The target is the anti-sigma factor antagonist from Candidatus Venteria ishoeyi.

Target sequence: MKFHYEQHGNIDLVALSGQLVMANASEIREALKPIIEAGQGKLILNLADVNFMDSSGLSVLISALKAIREKQGEVVLTQITGSVQALIELTQLHQVFKLFADDPAALAYFQNLP

Starting antibody Fv, with heavy and light chains each numbered sequentially: VH: EVQLVQSGAEVKKPGESLKISCKGSGYFLDDDIIHWVRQAPGQRLEWMGSIFVLTGKPAYNQKFKDRFVFSLDTSVSTAYLQISSLKAEDTAVYYCARDLGNGDIYWGQGTTVTVSS VL: DIQMTQSPSSVSASVGDRVTITCSASQGIYSSLNWYQQKPGKAPKLLIYHASNLHSGVPSRFSGSGSGTDFTLTISSLQPEDFATYYCQYNYVVLGTFGGGTKLEIK

Co-folded model of the target and the binder:
């Protein structure tokens, strides 16, 4: 599992790659926590290269959502494909997270907020 | 300590409805996922679906989309399974399970449902 | 969807024996596999999660191994309280698909 972090002004962008499963879920959750705490409530999770998730992987997304909401912020997802997209739809999380085709679209979304 | 207490056994006739409750000993955490599993007599365990505490959104096994409804009342730390238009094949023990997202899963004691004419 | 096949369907063993139960997935599931113990009239009890992690309060004689498609549950020295039915379970959408079970009986 790879973890890549960039700041775009007051927007935090995190790209994950590989499998989001129990073996790495705690590590990823702990890495996201300080980013969310220090940030301005604008988080992009890029999942382009996430090829598998189990229940622990879903819990990472839920944890991020909870943490960002505590700051009256929002987390959006980008580049979801394959089995991850099917899982997000099955669990109806596409009704909870805004989904964007790519990172530029998500960045534009956050840049146009008040 | 995590405990789940389910409502008592039900004896029903075909066509009736029922609602099983699953109460947690403390508050459900936002990261929790509540699962519903059934086991017909002599059969394997069968996952029916789940409901996410934070979002209130259910995920259903395709087999259980029509007559089975999951819901939550987080103010009383209770999950519900509602079954409508009961059939004899719905005779089973129904379990709720609380998934903490860290690999820990805790089960209720089960609710025996008998559907017979 | 993914099917879980357990083997054997039953096993007869004596106290002190080493017992191995296997579970095969119809396609790769990485390590997303749990093991449960169920006694008659009782809720299932989680033994092993994520293929090899021992759940809290489970005796160390239980161990799990495997990844991908082939998984094993091992009981190193069978105790009288271990006679039960054992299920593997693919944890895809939180609990997912259960295997058919393996009944462990006293010889």
């Amino acid at each position: 599992m790879k973890f890549h972090y960039e700041q775009h002004g007051n927007i935090d962008l995190v790209a994950l790659s590989g499998q989001l499963v129990m073996a790495n879920a705690s590590e990823i959750r702990e890495a996201l926590k300080p980013i969310i705490e220090a940030g301005q409530g604008k988080l992009i999770l890029n999942l382009a290269d996430v090829n598998f998730m189990d229940s622990s992987g879903l819990s990472v997304l839920i944890s991020a959502l909870k943490a960002i909401r505590e700051k009256q912020g929002e987390v959006v997802l980008t580049q979801i494909t394959g089995s991850v997209q099917a899982l997000i739809e099955l669990t109806q999380l596409h009704q909870v997270f805004k989904l964007f085709a790519d990172d530029p679209a998500a960045l534009a979304y956050f840049q146009n907020l008040p | 300590e995590v405990q789940l207490v389910q409502s008592g056994a039900e004896v029903k006739k075909p066509g009736e409805s029922l609602k099983i409750s699953c109460k947690g000993s403390g508050y459900f955490l936002d990261d929790d996922i509540i699962h519903w599993v059934r086991q017909a007599p002599g059969q394997r365990l069968e996952w029916m679906g789940s409901i996410f505490v934070l979002t209130g959104k259910p995920a259903y096994n395709q087999k259980f989309k029509d007559r089975f409804v999951f819901s939550l009342d987080t103010s009383v730390s209770t999950a519900y399974l509602q079954i409508s238009s009961l059939k004899a094949e719905d005779t089973a023990v129904y379990y709720c399970a609380r998934d903490l997202g860290n690999g820990d899963i805790y089960w209720g004691q089960g609710t025996t449902v008998t559907v017979s004419s | 969807d993914i099917q879980m096949t357990q083997s054997p369907s039953s096993v007869s063993a004596s106290v002190g024996d080493r017992v191995t139960i296997t579970c095969s997935a119809s396609q790769g599931i990485y390590s997303s596999l749990n093991w449960y113990q169920q006694k008659p009239g009782k809720a299932p009890k989680l033994l092993i999660y994520h293929a090899s992690n021992l759940h809290s309060g489970v005796p160390s004689r239980f161990s799990g191994s495997g990844s991908g498609t082939d998984f094993t549950l091992t009981i190193s020295s069978l105790q009288p309280e271990d006679f039960a039915t054992y299920y593997c379970q693919y944890n895809y959408v939180v609990l997912g698909t259960f295997g058919g079970g393996t009944k462990l009986e006293i010889k």

All structures and binding effects here are model predictions, and experiments might show something different.

## Design 1: light Tyr90

The interaction made by the light Tyr90Ile variant is predicted to keep about the strength of the template, the best design so far and at this point the starting Fv. In CDR-L3, the tyrosine only grazes target Phe52, and isoleucine makes no lasting contact. The ring appears dispensable, but its removal brings no gain and is not adopted.

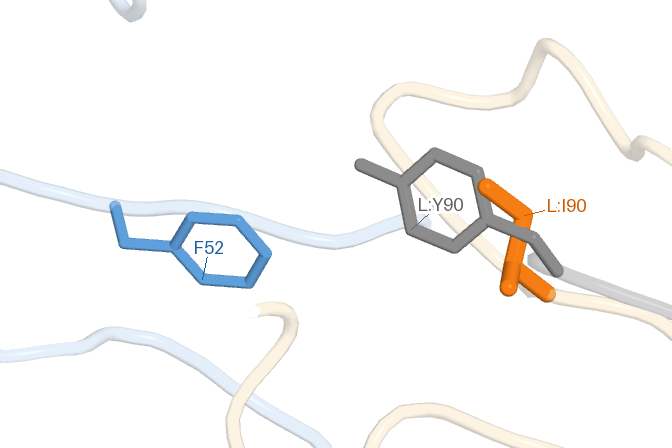
Light Tyr90Ile is shown beside target Phe52, with the old side chain gray, the new one orange and the target blue. Throughout, dashed lines are the polar contacts of just the one model drawn; some don't hold up in repeat predictions, and the text doesn't count them.

## Design 2: light Tyr30

The light Tyr30Gly variant is predicted to be little different from the template in binding. CDR-L1 gives up its packing against target Gln19 and Phe52, and light Ser32 loses its hydrogen bond to target Asp54. A new hydrogen bond from heavy Asp99 to target Ser55 may compensate. The template keeps its tyrosine.

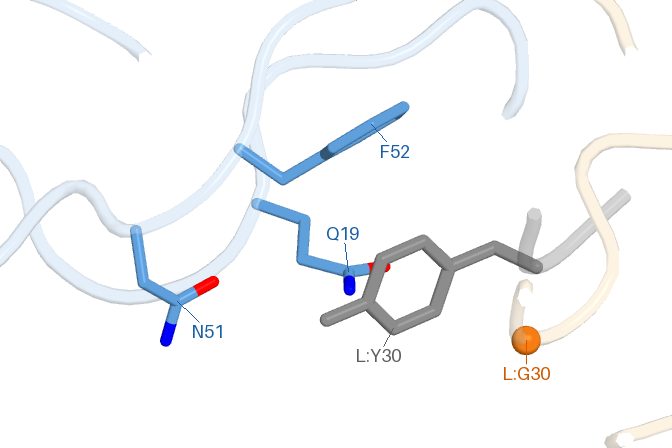
Light Tyr30Gly is shown with target Gln19, Asn51 and Phe52.

## Design 3: heavy Asp30 and Phe52, light Asn91

With heavy Asp30Leu, heavy Phe52Thr and light Asn91Asp, the modelled Fv seems to bind less strongly than the template, which stays unchanged. Leucine abandons target Lys66. In CDR-H2, the phenylalanine ring lies against target Leu58, Ile62 and Thr91, whereas the smaller threonine scarcely reaches Thr91. The new aspartate hydrogen bonds to target Ser55 but brings a negative charge near target Asp54. Lost packing and repulsion are both plausible causes.

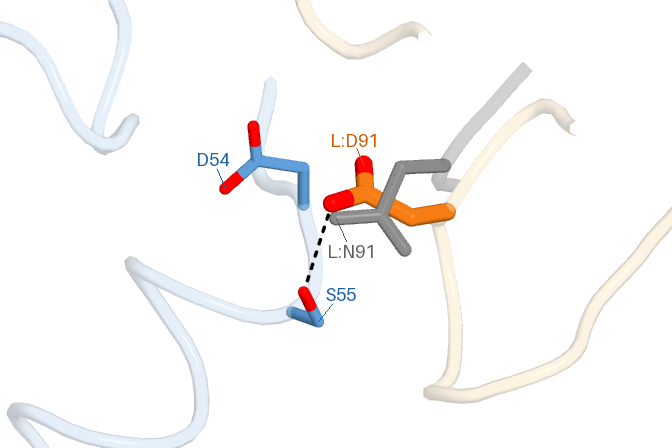
Light Asn91Asp is shown with target Asp54 and Ser55.

## Design 4: heavy Thr55, light Ile29 and Val94

For the variant combining heavy Thr55Arg, light Ile29Thr and light Val94Asp, predicted binding deteriorates sharply. In the template, heavy Thr55 rests against target Val96, while light Ile29 and Val94 brush target Phe52 and Ser55, respectively. The variant cannot be placed reliably on the target, so no new contacts are available to explain the loss. It is set aside.

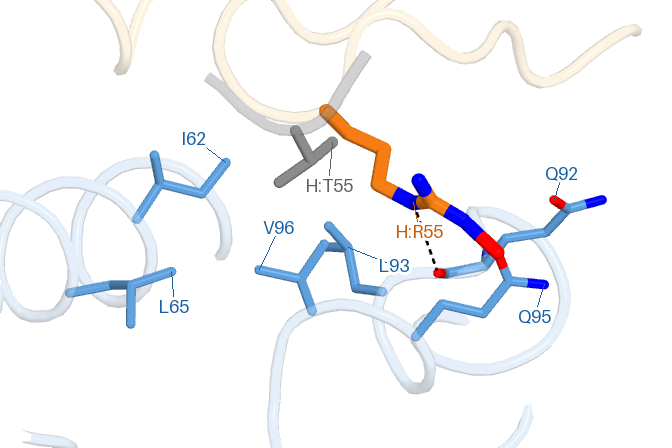
Heavy Thr55Arg is shown with target residues including Gln92, Leu93 and Val96.

## Design 5: heavy Asp31, light Tyr49

With heavy Asp31Asn and light Tyr49Met, the predicted interaction gains greatly in strength, and this design becomes the template. In CDR-H1, asparagine trades a hydrogen bond to target Ser63 for packing against Ser59 and Ile62 on the target helix. The framework methionine touches target Met22, as the tyrosine does before it, and light Asn53 now joins in. A flexible, nonpolar side chain may suit that spot, but neither replacement can be credited alone.

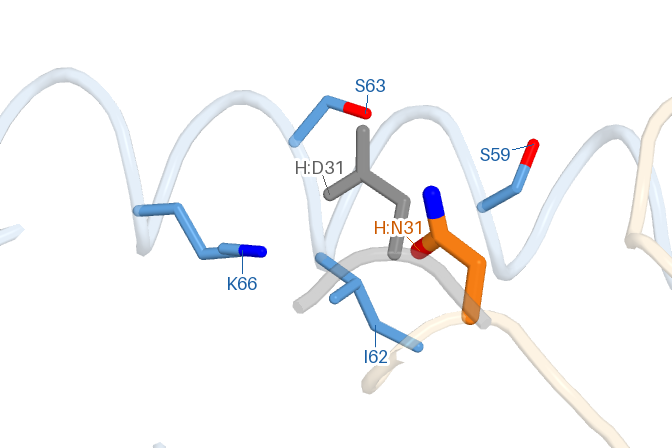
Heavy Asp31Asn is shown with target Ser59, Ile62, Ser63 and Lys66.

## Design 6: heavy Ala59

The heavy Ala59Met variant is predicted to be a much weaker binder than the template, so alanine stays. Alanine in CDR-H2 touches target Leu90. Methionine reaches target Thr91 as well, but heavy Asn31 loses target Ile62. The longer side chain may disturb how the heavy chain sits, although the contacts alone do not explain so large a loss.

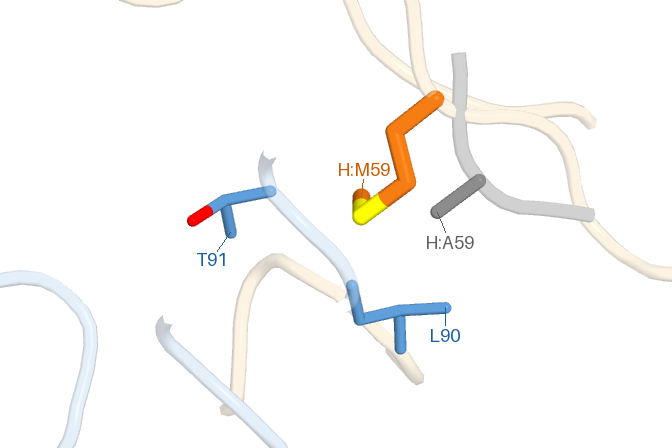
Heavy Ala59Met is shown with target Leu90 and Thr91.

## Design 7: heavy Asp30 and Leu54

The variant with heavy Asp30Asn and Leu54Met seems, as modelled, to bind less strongly than the template and is not kept. Neutral asparagine cannot maintain the aspartate's salt bridge to target Lys66 and only skims target Ile62. Methionine preserves the leucine's packing against Ile62 and adds target Leu65. The extra packing may fail to repay the lost charge pair, though the effects are not separated.

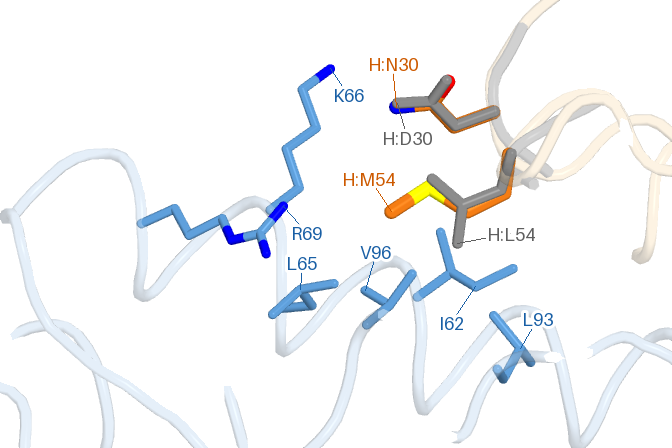
Heavy Leu54Met and Asp30Asn are shown with target residues including Ile62, Leu65 and Lys66.

## Design 8: heavy Asp99

For the heavy Asp99Ser variant, binding is expected to deteriorate. The CDR-H3 aspartate hydrogen bonds to target Ser55, while serine finds no stable partner. The backbone hydrogen bond from heavy Gly101 to target Ser56 also disappears. The longer carboxylate side chain probably helps hold this loop against the helix, and the template retains it.

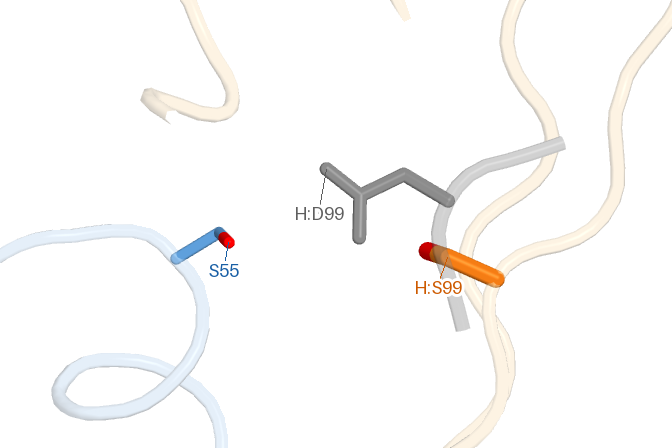
Heavy Asp99Ser is shown with target Ser55.

## Design 9: light Val94

The interaction made by the light Val94Leu variant is predicted to gain strength, making this design the template. Both side chains pack against target Leu90, but leucine reaches farther while remaining nonpolar. Elsewhere, heavy Phe52 meets target Leu58, heavy Leu54 meets target Val96, and heavy Lys57 hydrogen bonds to the target Leu90 backbone. Other contacts lapse, including that of heavy Ala59 with Leu90, so the gain may reflect a resettling of the whole interface.

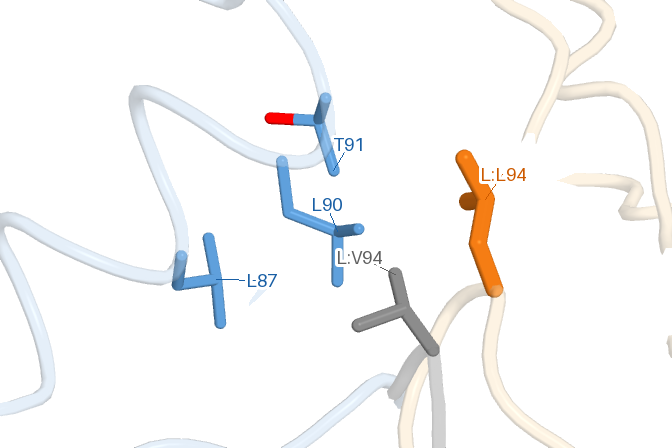
Light Val94Leu is shown with target Leu87, Leu90 and Thr91.

## Design 10: heavy Phe52, light Val93

The variant carrying heavy Phe52His and light Val93Arg is computed to be a far weaker binder than the template and is dropped. In the template, the phenylalanine contacts target Leu58 and Thr91, and the valine contacts target Asp54, Leu87 and Leu90. Polar or charged groups may suit these leucine-rich surfaces poorly, but the variant's placement is too uncertain to confirm this.

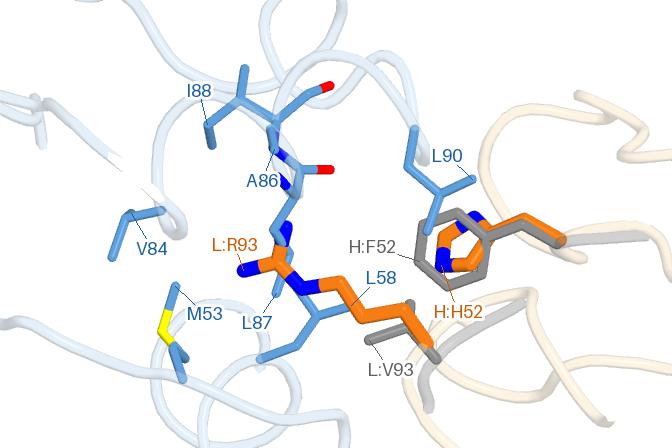
Light Val93Arg and heavy Phe52His are overlaid on the template's pose, with target residues including Leu58, Leu87 and Leu90.

## Design 11: heavy Leu54, light Tyr30 and Tyr92

With heavy Leu54Trp, light Tyr30Phe and light Tyr92Arg, the modelled Fv appears to bind far less strongly than the template, which stands. Phenylalanine preserves the contacts with target Gln19 and Phe52. Arginine loses the tyrosine's packing against target Met53 but adds hydrogen bonds to the target backbone. Bulky tryptophan exchanges target Val96 for Leu93 and bonds to the target Thr91 backbone, while heavy Thr55 and Lys57 lose their hydrogen bonds to that stretch. Disruption of CDR-H2 may outweigh the new bonds.

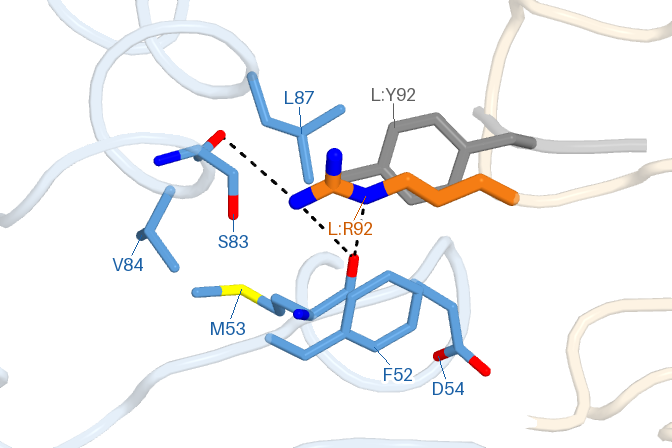
Light Tyr92Arg is shown with target residues including Phe52, Met53, Asp54 and Ser83.

## Design 12: heavy Asn31 and Gly101, light Ser32

For the variant with heavy Asn31Asp, heavy Gly101Ala and light Ser32Tyr, predicted binding improves, and all three enter the template. Where serine hardly reaches target Phe52, tyrosine packs against Phe52 and Asp54 and hydrogen bonds to the latter. The restored aspartate adds a hydrogen bond to target Ser59, and alanine keeps a backbone hydrogen bond to target Ser56. The tyrosine's ring and hydroxyl offer an attractive explanation, but its effect is not isolated.

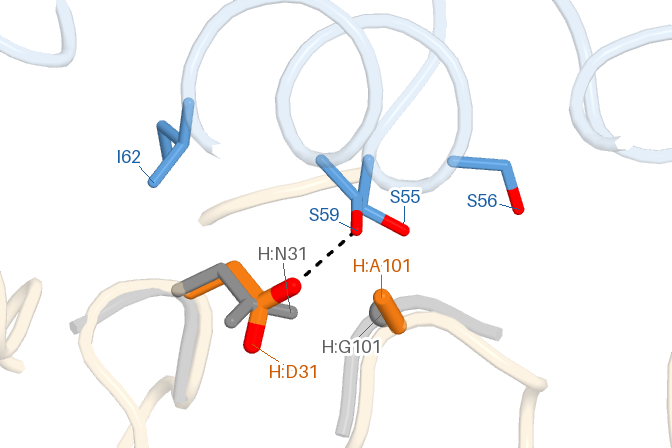
Heavy Gly101Ala and Asn31Asp are shown with target Ser55, Ser56, Ser59 and Ile62.

## Design 13: heavy Thr55, light His50

With heavy Thr55Leu and light His50Trp, the predicted interaction loses strength against the template, and neither replacement is kept. Leucine packs against target Gln92 and Leu93 but forfeits the threonine's hydrogen bond to the target Thr91 backbone. In CDR-L2, tryptophan touches target Met22 just as histidine does. The missing threonine hydroxyl is a plausible cause, though the larger ring may contribute.

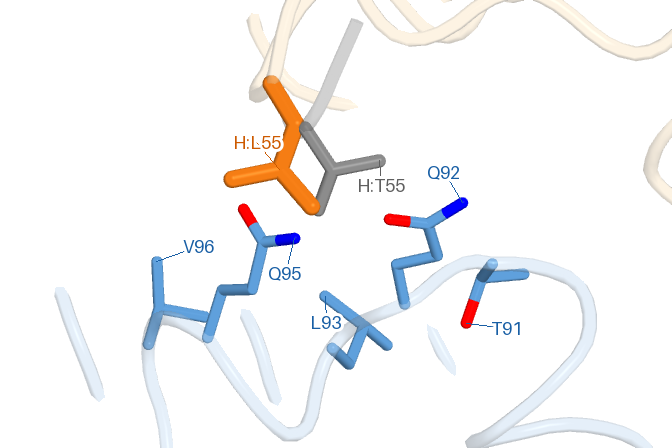
Heavy Thr55Leu is shown with target residues including Thr91, Gln92 and Leu93.

## Design 14: heavy Leu54, light Tyr92

The variant with heavy Leu54Arg and light Tyr92Ser is predicted to be a much weaker binder than the template and is discarded. Arginine puts a charge where leucine meets the nonpolar target residues Ile62 and Val96. Serine removes a tyrosine that lies against target Phe52 and Asp54 and hydrogen bonds to the target Met53 backbone. Either could be costly, but the variant has no dependable modelled position from which to judge.

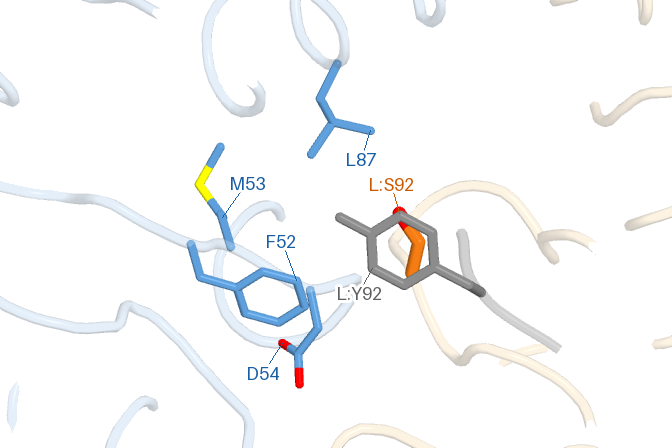
Light Tyr92Ser is shown with target Phe52, Met53, Asp54 and Leu87.

## Design 15: heavy Phe52 and Lys57, light Leu94

With heavy Phe52Ser, heavy Lys57Gln and light Leu94Phe, the Fv seems in the prediction to bind far less strongly than the template. Serine loses contact with target Thr91, as does glutamine, which retains target Gln92. The new phenylalanine keeps Thr91 but loses target Leu90, and heavy Thr55 no longer bonds to the Thr91 backbone. Together, the replacements probably loosen the hold on this segment.

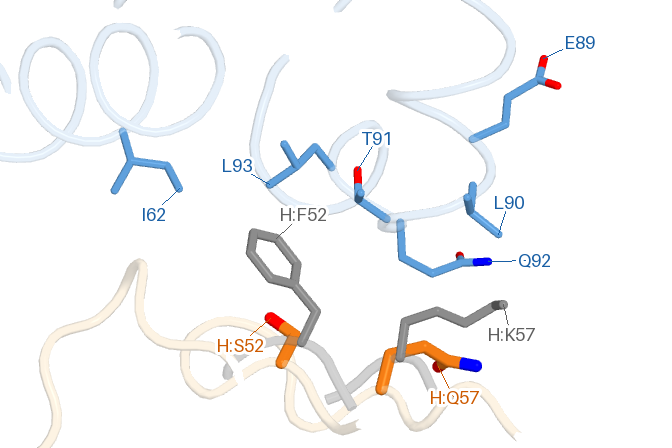
Heavy Lys57Gln and Phe52Ser are shown with target residues including Leu90, Thr91 and Gln92.

## What the predictions favor

Design 12 is the best overall, with predicted binding far stronger than that of the starting Fv. It carries heavy Gly101Ala and light Ser32Tyr, Tyr49Met and Val94Leu, with heavy position 31 back at aspartate.

Final sequence: VH: EVQLVQSGAEVKKPGESLKISCKGSGYFLDDDIIHWVRQAPGQRLEWMGSIFVLTGKPAYNQKFKDRFVFSLDTSVSTAYLQISSLKAEDTAVYYCARDLANGDIYWGQGTTVTVSS VL: DIQMTQSPSSVSASVGDRVTITCSASQGIYSYLNWYQQKPGKAPKLLIMHASNLHSGVPSRFSGSGSGTDFTLTISSLQPEDFATYYCQYNYVLLGTFGGGTKLEIK

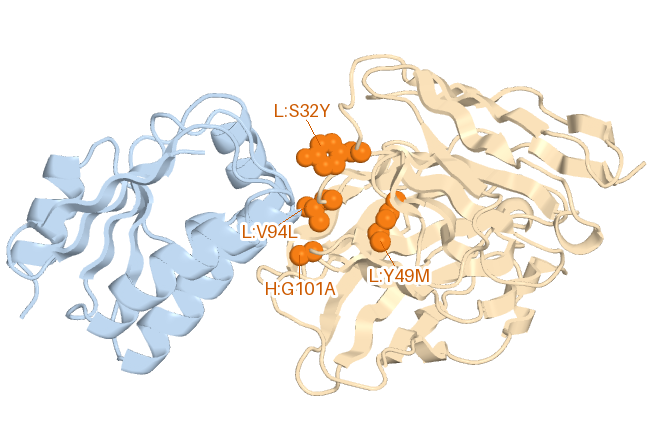
The final complex is shown with the target pale blue, the binder pale orange and the side chains that differ from the start as orange spheres.

The predictions favor nonpolar side chains of suitable size against target Ile62, Leu87, Leu90, Thr91 and Val96, supplied by heavy Phe52 and Leu54 and light Val93 and Leu94. Only the last of these is a gain shown in isolation. Against the target loop from Phe52 to Asp54, they favor tyrosines at light 32 and 92, which combine packing with hydrogen bonding. The preferred polar anchors are heavy Asp99 at target Ser55 and, less certainly, heavy Thr55 at the target Thr91 backbone. Light 30 and 90 appear tolerant of change.

The predictions argue against enlarging heavy Ala59 to methionine or shortening heavy Asp99 to serine. More tentatively, since the evidence comes from combined replacements, they disfavor shrinking heavy Phe52, neutralizing heavy Asp30, adding charge at the nonpolar contacts and placing a carboxylate beside target Asp54.